# An antibody Fv against a bacterial DUF721 protein

The target is a bacterial DUF721 domain-containing protein, possibly a single domain of it. Its site is mostly helical and mixes hydrophobic, polar and charged residues.

Target sequence: MRKKNTELLSDVIRQVLREHHLDRPLNEKRLIESWPLVLGTNIMQYTSELVVKNRILYVTLTSSVLRHDLFMSREEIKKSLNDRVGVEVIVDIVFK

Starting Fv: VH: QVQLVQSGAEVKKPGSSVKVSCKASGGTFIDTRDSWVRQAPGQGLEYLGYILPAIDWARYNQKFKGRVTITADKSTSTAYMELSSLRSEDTAVYYCARGEHDDDTDYSYDYWGQGTMVTVSS VL: DVVMTQSPLSLPVTLGQPASISCRSSQSLVKYFDFIEFYWFQQRPGQSPRRLIYKVSNRDSGVPDRFSGSGSGTDFTLKISRVEAEDVGVYYCMQFNRSPATFGQGTKLEIK

Co-folded model of the target and the binder:
Amino acid sequence: MRKKNTELLSDVIRQVLREHHLDRPLNEKRLIESWPLVLGTNIMQYTSELVVKNRILYVTLTSSVLRHDLFMSREEIKKSLNDRVGVEVIVDIVFK
Amino acid sequence: QVQLVQSGAEVKKPGSSVKVSCKASGGTFIDTRDSWVRQAPGQGLEYLGYILPAIDWARYNQKFKGRVTITADKSTSTAYMELSSLRSEDTAVYYCARGEHDDDTDYSYDYWGQGTMVTVSS
Amino acid sequence: DVVMTQSPLSLPVTLGQPASISCRSSQSLVKYFDFIEFYWFQQRPGQSPRRLIYKVSNRDSGVPDRFSGSGSGTDFTLKISRVEAEDVGVYYCMQFNRSPATFGQGTKLEIK
Repeated sequence: MRKKNTELLSDVIRQVLREHHLDRPLNEKRLIESWPLVLGTNIMQYTSELVVKNRILYVTLTSSVLRHDLFMSREEIKKSLNDRVGVEVIVDIVFK
Repeated sequence: QVQLVQSGAEVKKPGSSVKVSCKASGGTFIDTRDSWVRQAPGQGLEYLGYILPAIDWARYNQKFKGRVTITADKSTSTAYMELSSLRSEDTAVYYCARGEHDDDTDYSYDYWGQGTMVTVSS
Repeated sequence: DVVMTQSPLSLPVTLGQPASISCRSSQSLVKYFDFIEFYWFQQRPGQSPRRLIYKVSNRDSGVPDRFSGSGSGTDFTLKISRVEAEDVGVYYCMQFNRSPATFGQGTKLEIK
């Protein structure tokens, strides 16, 4: 019973955040935090910038090989990032 | 210069697995794409897949999904390709290839192993 | 998958004469990061493949300047300005612009 009430409170908090348009920055933060969870922690050695703007994730990578090859997997990576947040935060990834 | 040295030829029975190694010497760049390509006797080249050892990210040609596994050991500069559920049509020379990019000089480099003959016969 | 179709498949050439190999992709290859991921490889008899040209037109280190690559969209060409005896072998185009990477079927270059 208490676990159910705790889960229901969490759902109410999410609903309040949506109703007041406060969940976007939180969801963007969670998506950015998911980057090393999807690609592994070693990706952070090569990632110099991660920014969400206008529902696009901008990724700056210091390796040309990683930039090209992760670009080829961008739809899979996008889906994995959004799935970890539980909502569609981004509609595209741009590699720089 | 980087040199890729592959493990020796193998003769396998149908239904078994093979694991081919590819050791890099003379270079230790972790910022590489390590690819696997095969060539059946008298045939052209066929791409199997690759790994990015820096982040342990492997991707496969869908034709081989479920049967091919590509891994890397950065501490030994060695990549591995394992092909399971072998069939006679998997008889081929298997090549590893390494693509590197030197950001300081902006040169691109490509290295190939000597090839590993895998023969699948009853 | 992107199908890469080479023409001709057999190319007998007189020493010192030019040679041209065509490669057509089943889908237009697009430019990303100012590049098209398109390559030419050479495989001499009994040897591993070797990359000649990367990103359409860039020669690899140690590749003679008689080799040149060009093309865009669906149509790509490797040219050899003067064929030498050491050029005998099979030539493959490859794209890595769309997953998976795919090779052409090969063009066997021979001296007449």

Binder residues are marked VH or VL, and residues with no chain label belong to the target. Numbering is sequential along each chain. All structures and outcomes here come from computation rather than experiment. Each trial modifies the running best, initially the starting Fv.

## Trial 1: VL N97R

VL N97, in CDR-L3, only grazes M72. With arginine, the design ranks about the same and is not kept. The new side chain lies near the similarly charged R74, apparently at little cost.

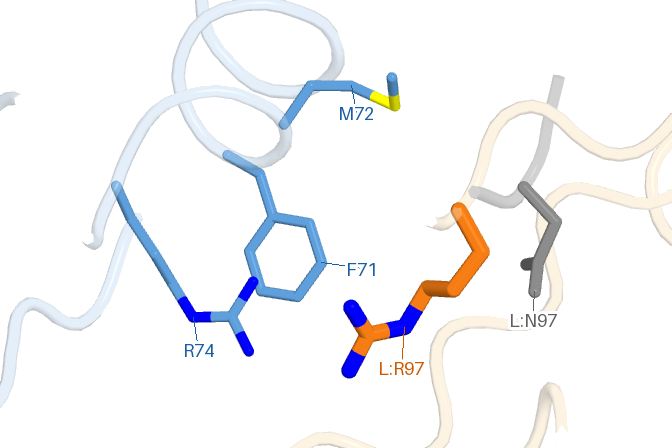
VL N97R near F71, M72 and R74, with the old side chain gray, the new one orange and target residues blue. Each close-up shows one of several predicted models, with close polar atoms joined by dashes; the text follows the consensus of the predictions, so the two can differ.

## Trial 2: VH A54D and VL F33W

VH A54 in CDR-H2 rests against Y46, while VL F33 in CDR-L1 contacts R67, F71 and F95. Substituting aspartate and tryptophan makes predicted affinity far lower. No reliable pose emerges. Burying a charge or adding bulk could be responsible.

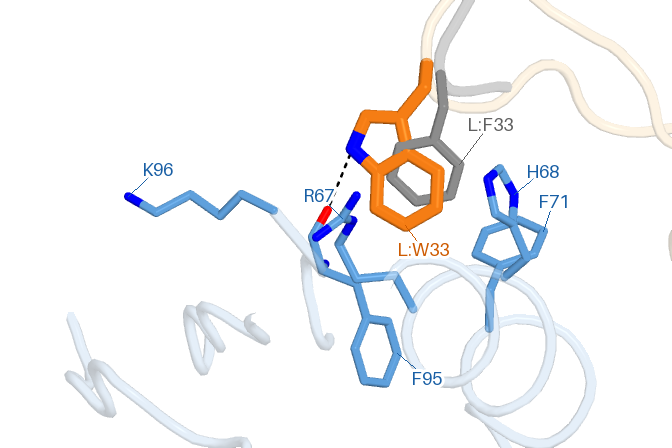
VL F33W beside R67, H68, F71 and F95.

## Trial 3: VH Y50P

Proline replaces a CDR-H2 tyrosine that lies against D69. The ranking is essentially unchanged, and tyrosine stays. Proline makes no lasting contact, VH I55 loses L70 and VL F33 loses F71. The contacts do not explain this tolerance.

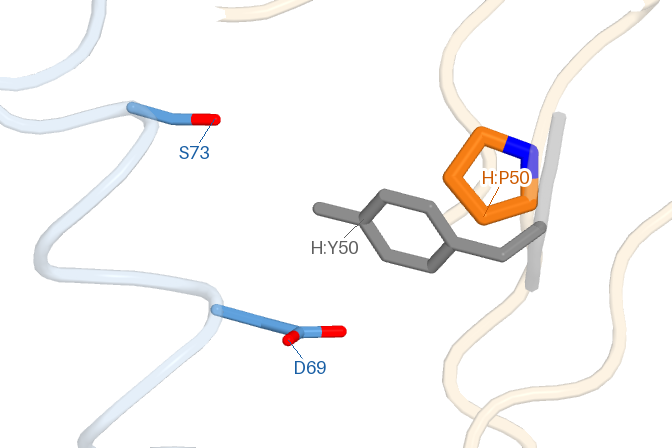
VH Y50P near D69 and S73.

## Trial 4: VH R33Y and VL F33S

VH R33 in CDR-H1 forms a salt bridge with D69, and VL F33 meets R67, F71 and F95. With tyrosine and serine in their places, the design ranks far lower. It has no dependable pose, plausibly because a charge pair and aromatic packing disappear together.

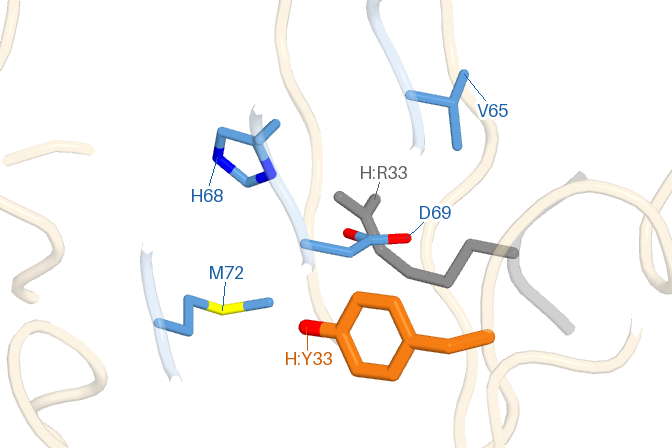
VH R33Y with V65, H68, D69 and M72.

## Trial 5: VH R33Y and VL Y32W

Tyrosine again replaces the partner of D69, while tryptophan replaces VL Y32, a CDR-L1 residue touching F71. Predicted affinity is far lower, and the binding mode is uncertain. The shared substitution casts suspicion on the lost salt bridge, though neither trial isolates it.

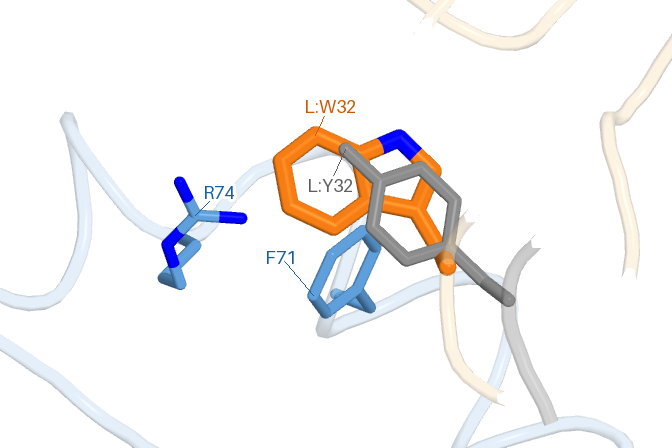
VL Y32W beside F71 and R74.

## Trial 6: VL Y32R

The tyrosine against F71 now becomes arginine. This variant ranks about level with the running best and is set aside. Arginine keeps the F71 contact despite nearby R74, suggesting that its long side chain can stand in for a ring.

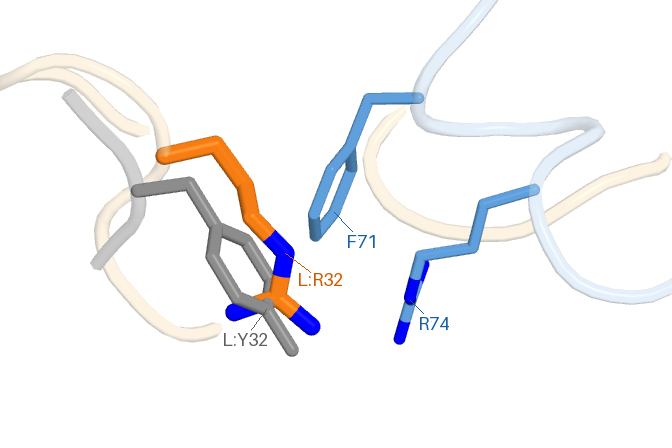
VL Y32R beside F71 and R74.

## Trial 7: VH W57L

VH W57 in CDR-H2 covers a hydrophobic patch of L39, L70 and I77. Leucine here ranks lower. It only brushes L39 and L70, and elsewhere VL E37 comes near the similarly charged D69. Although hydrophobic, leucine seems too small to span the patch.

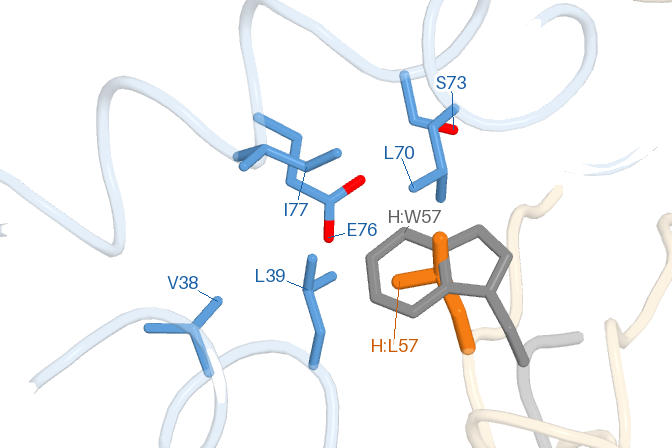
VH W57L facing L39, L70 and I77.

## Trial 8: VH W57S

Serine replaces the same tryptophan over L39, L70 and I77. Predicted affinity is lower, and the Fv cannot be placed reliably. A small polar side chain probably leaves the patch uncovered.

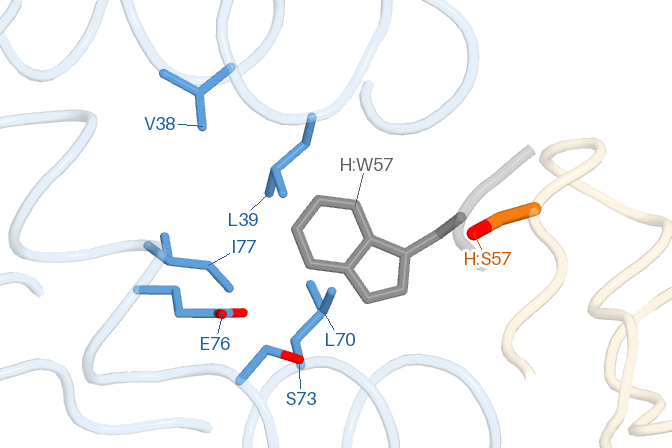
VH W57S facing L39, L70 and I77.

## Trial 9: VH R33V and VH R59L

Hydrophobic residues replace two arginines: VH R33, paired with D69, and VH R59 in CDR-H2, paired with E76. The variant ranks far lower. No trustworthy pose results, likely because neither replacement can compensate an acidic side chain.

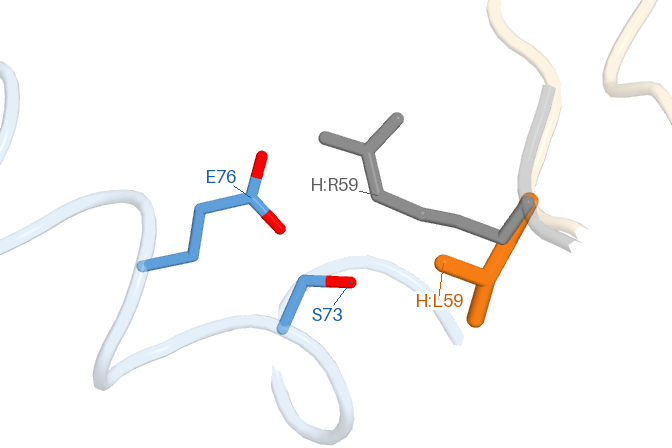
VH R59L near S73 and E76, with the variant overlaid on the earlier design's pose.

## Trial 10: VL Y32R and VL R98E

Arginine again replaces the tyrosine on F71, and glutamate replaces VL R98, a CDR-L3 residue without stable target contact. The pair ranks higher and becomes the running best.

VL R32 retains F71, VL E98 grazes M72, and VL F96 gains a backbone hydrogen bond to H68. Since VL Y32R alone is neutral, VL R98E probably matters, by itself or in combination. It may offset the added positive charge near R74.

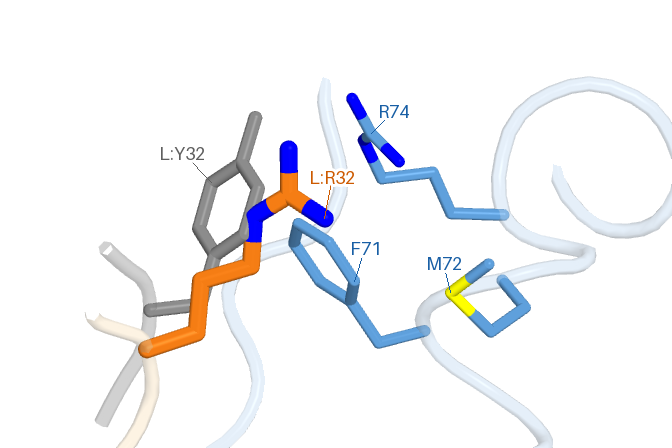
VL Y32R with F71, M72 and R74.

## Trial 11: VL R32I and VL F33W

Both original residues touch F71, and VL F33 also reaches R67 and F95. Isoleucine and tryptophan give lower predicted affinity. Isoleucine keeps F71, but tryptophan trades it for H68. Although other contacts form with S64 and H68, VL F96 loses its hydrogen bond and VH W57 loses contact with S73. The larger ring may shift the fit unfavorably.

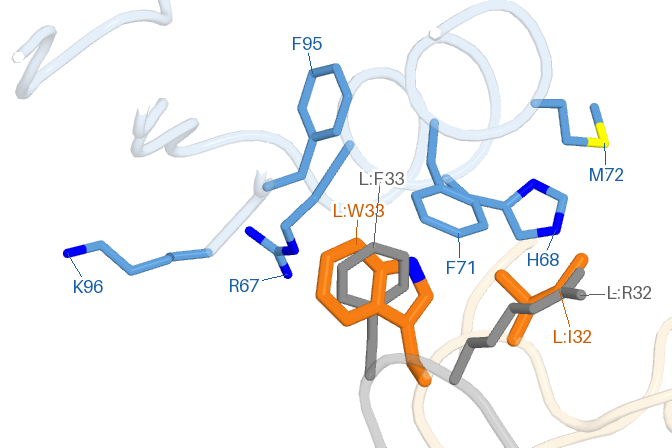
VL F33W and VL R32I among R67, H68, F71 and F95.

## Trial 12: VH H101F

VH H101 in CDR-H3 hydrogen-bonds to S64. With phenylalanine, predicted affinity is higher, and the substitution is carried forward. The new ring settles against V65, while VH W57 loses S73. Covering the hydrophobic valine plausibly outweighs a hydrogen bond for which water can compete.

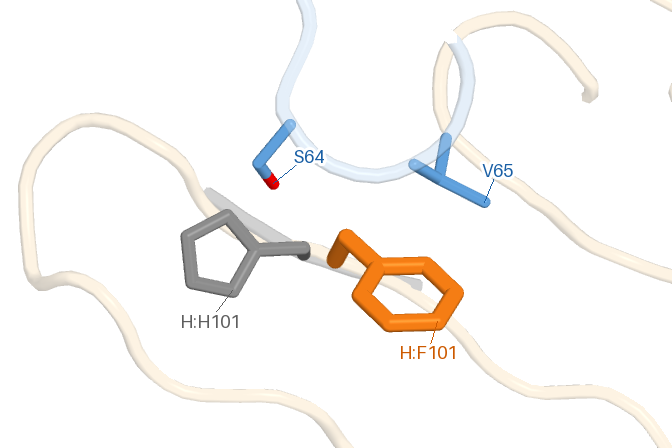
VH H101F beside S64 and V65.

## Trial 13: VH W57I and VH D103L

VH W57 covers L39, L70 and I77, while VH D103 in CDR-H3 touches S63 and hydrogen-bonds to the backbone and side chain of S64. Changing them to isoleucine and leucine ranks far lower.

The replacements merely skim L39 and T62, respectively. The salt bridges to D69 and E76 also vanish, despite new contacts with S63 and D69. Either substitution could be disturbing the wider interface.

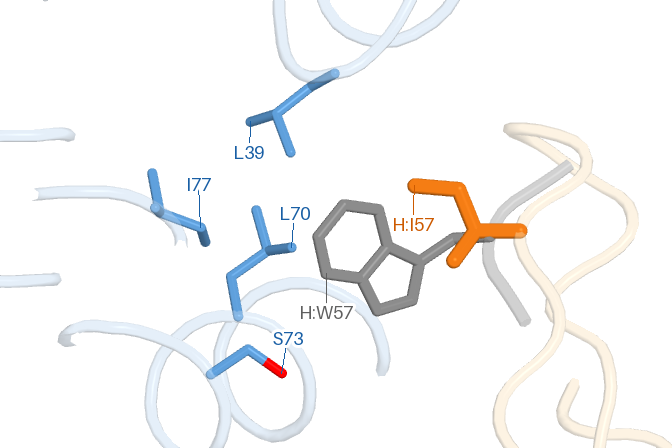
VH W57I facing L39, L70, S73 and I77.

## Trial 14: VH D31P and VH R33M

In CDR-H1, VH D31 hydrogen-bonds to S63, and VH R33 now touches V65 as well as pairing with D69. Proline and methionine leave predicted affinity far lower. The pose is unresolved. Methionine lacks arginine's charge, and proline may distort the loop.

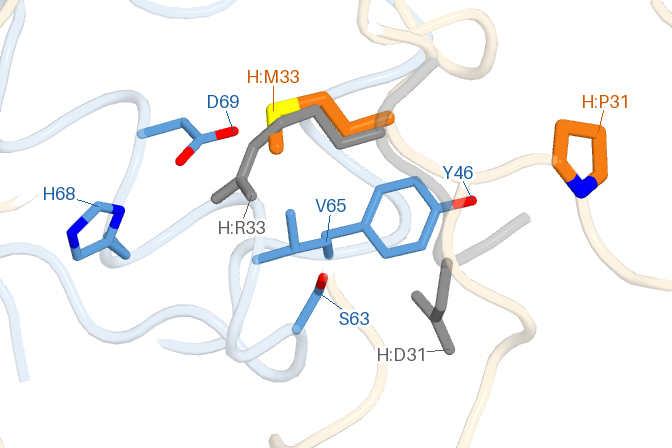
VH R33M and VH D31P near S63, V65 and D69, with the variant overlaid on the earlier design's pose.

## Trial 15: VH R59Q and VL E98Y

Glutamine replaces the arginine paired with E76, and tyrosine replaces the glutamate grazing M72. This design ranks far lower. Glutamine hardly reaches S73 and E76, and tyrosine finds no steady partner. The lost salt bridge is a likely cause, though removing the VL charge may contribute.

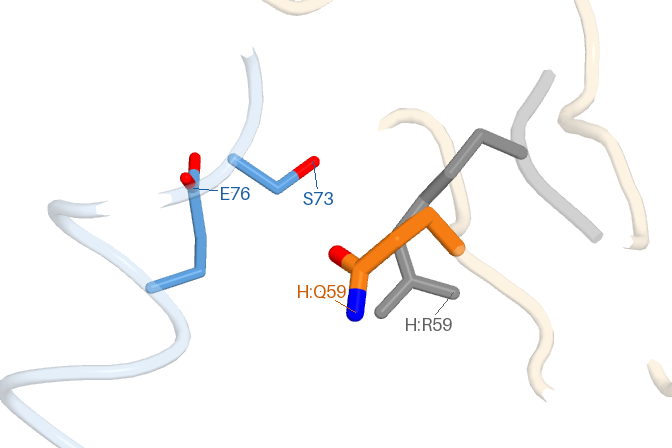
VH R59Q beside S73 and E76.

## Trial 16: VH D31T and VH R33S

Threonine replaces the partner of S63, and serine replaces the arginine on V65 and D69. Predicted affinity ends up far lower. Both make only glancing contact with V65, so these short hydroxyl side chains appear unable to restore the hydrogen bond or replace the salt bridge.

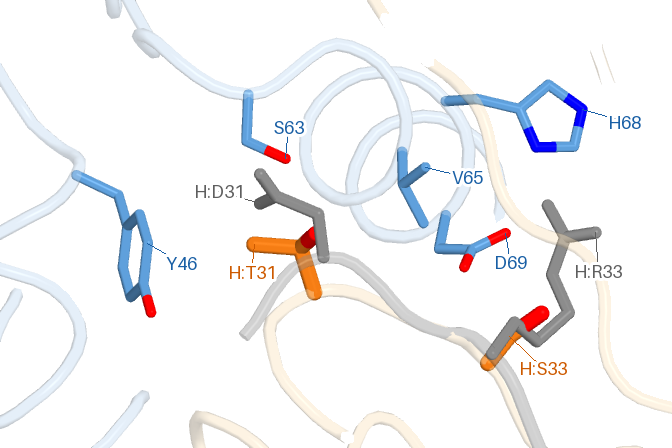
VH D31T and VH R33S near S63, V65 and D69.

## Trial 17: VH D31N and VL E37Y

VH D31 hydrogen-bonds to S63, and VL E37 in CDR-L1 lies against H68. With asparagine and tyrosine, the design ranks higher, and both are kept.

Each preserves its predecessor's contact, and VH W57 regains S73. Tyrosine may offer H68 a better packing surface, and removing negative charge may ease repulsion from D69. The two contributions cannot be separated.

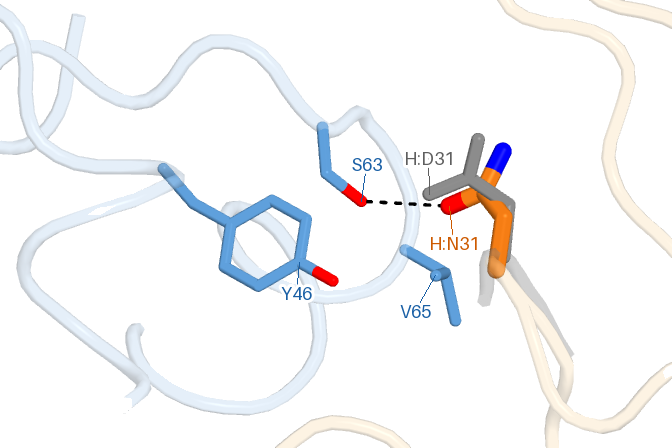
VH D31N with Y46, S63 and V65.

## The final design

The overall best carries VH D31N, VH H101F, VL Y32R, VL E37Y and VL R98E. It ranks far higher than the starting Fv, and its interface is predicted with confidence.

Final Fv: VH: QVQLVQSGAEVKKPGSSVKVSCKASGGTFINTRDSWVRQAPGQGLEYLGYILPAIDWARYNQKFKGRVTITADKSTSTAYMELSSLRSEDTAVYYCARGEFDDDTDYSYDYWGQGTMVTVSS VL: DVVMTQSPLSLPVTLGQPASISCRSSQSLVKRFDFIYFYWFQQRPGQSPRRLIYKVSNRDSGVPDRFSGSGSGTDFTLKISRVEAEDVGVYYCMQFNESPATFGQGTKLEIK

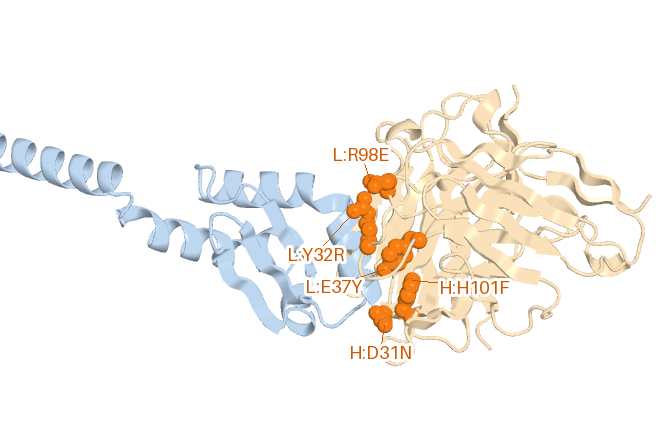
The final complex, with the target pale blue, the binder pale orange and side chains that differ from the start as orange spheres.

## What this target wants from a binder

The predictions favor a broad aromatic at VH 57 over L39, L70 and I77, and arginines at VH 33 and VH 59 opposite D69 and E76. Single substitutions support the tryptophan. Every variant lacking either arginine ranks far lower, though each carries a second change.

Around these anchors, they favor phenylalanine at VH 101 against V65 and at VL 33 against R67, H68, F71 and F95. VL F96 adds a backbone hydrogen bond to H68, while VH L52, VH A54 and VH I55 together cover Y46 and L66. Paired substitutions support a neutral hydrogen-bonding residue at VH 31 with tyrosine at VL 37, and glutamate at VL 98 with arginine at VL 32.

VH 50, VL 32 and VL 97 tolerate the single substitutions tried. For predicted affinity, avoid shrinking VH W57 or removing either salt bridge, and be cautious about resizing VL F33, putting charge at VH 54 or giving up the polar contacts of VH D103.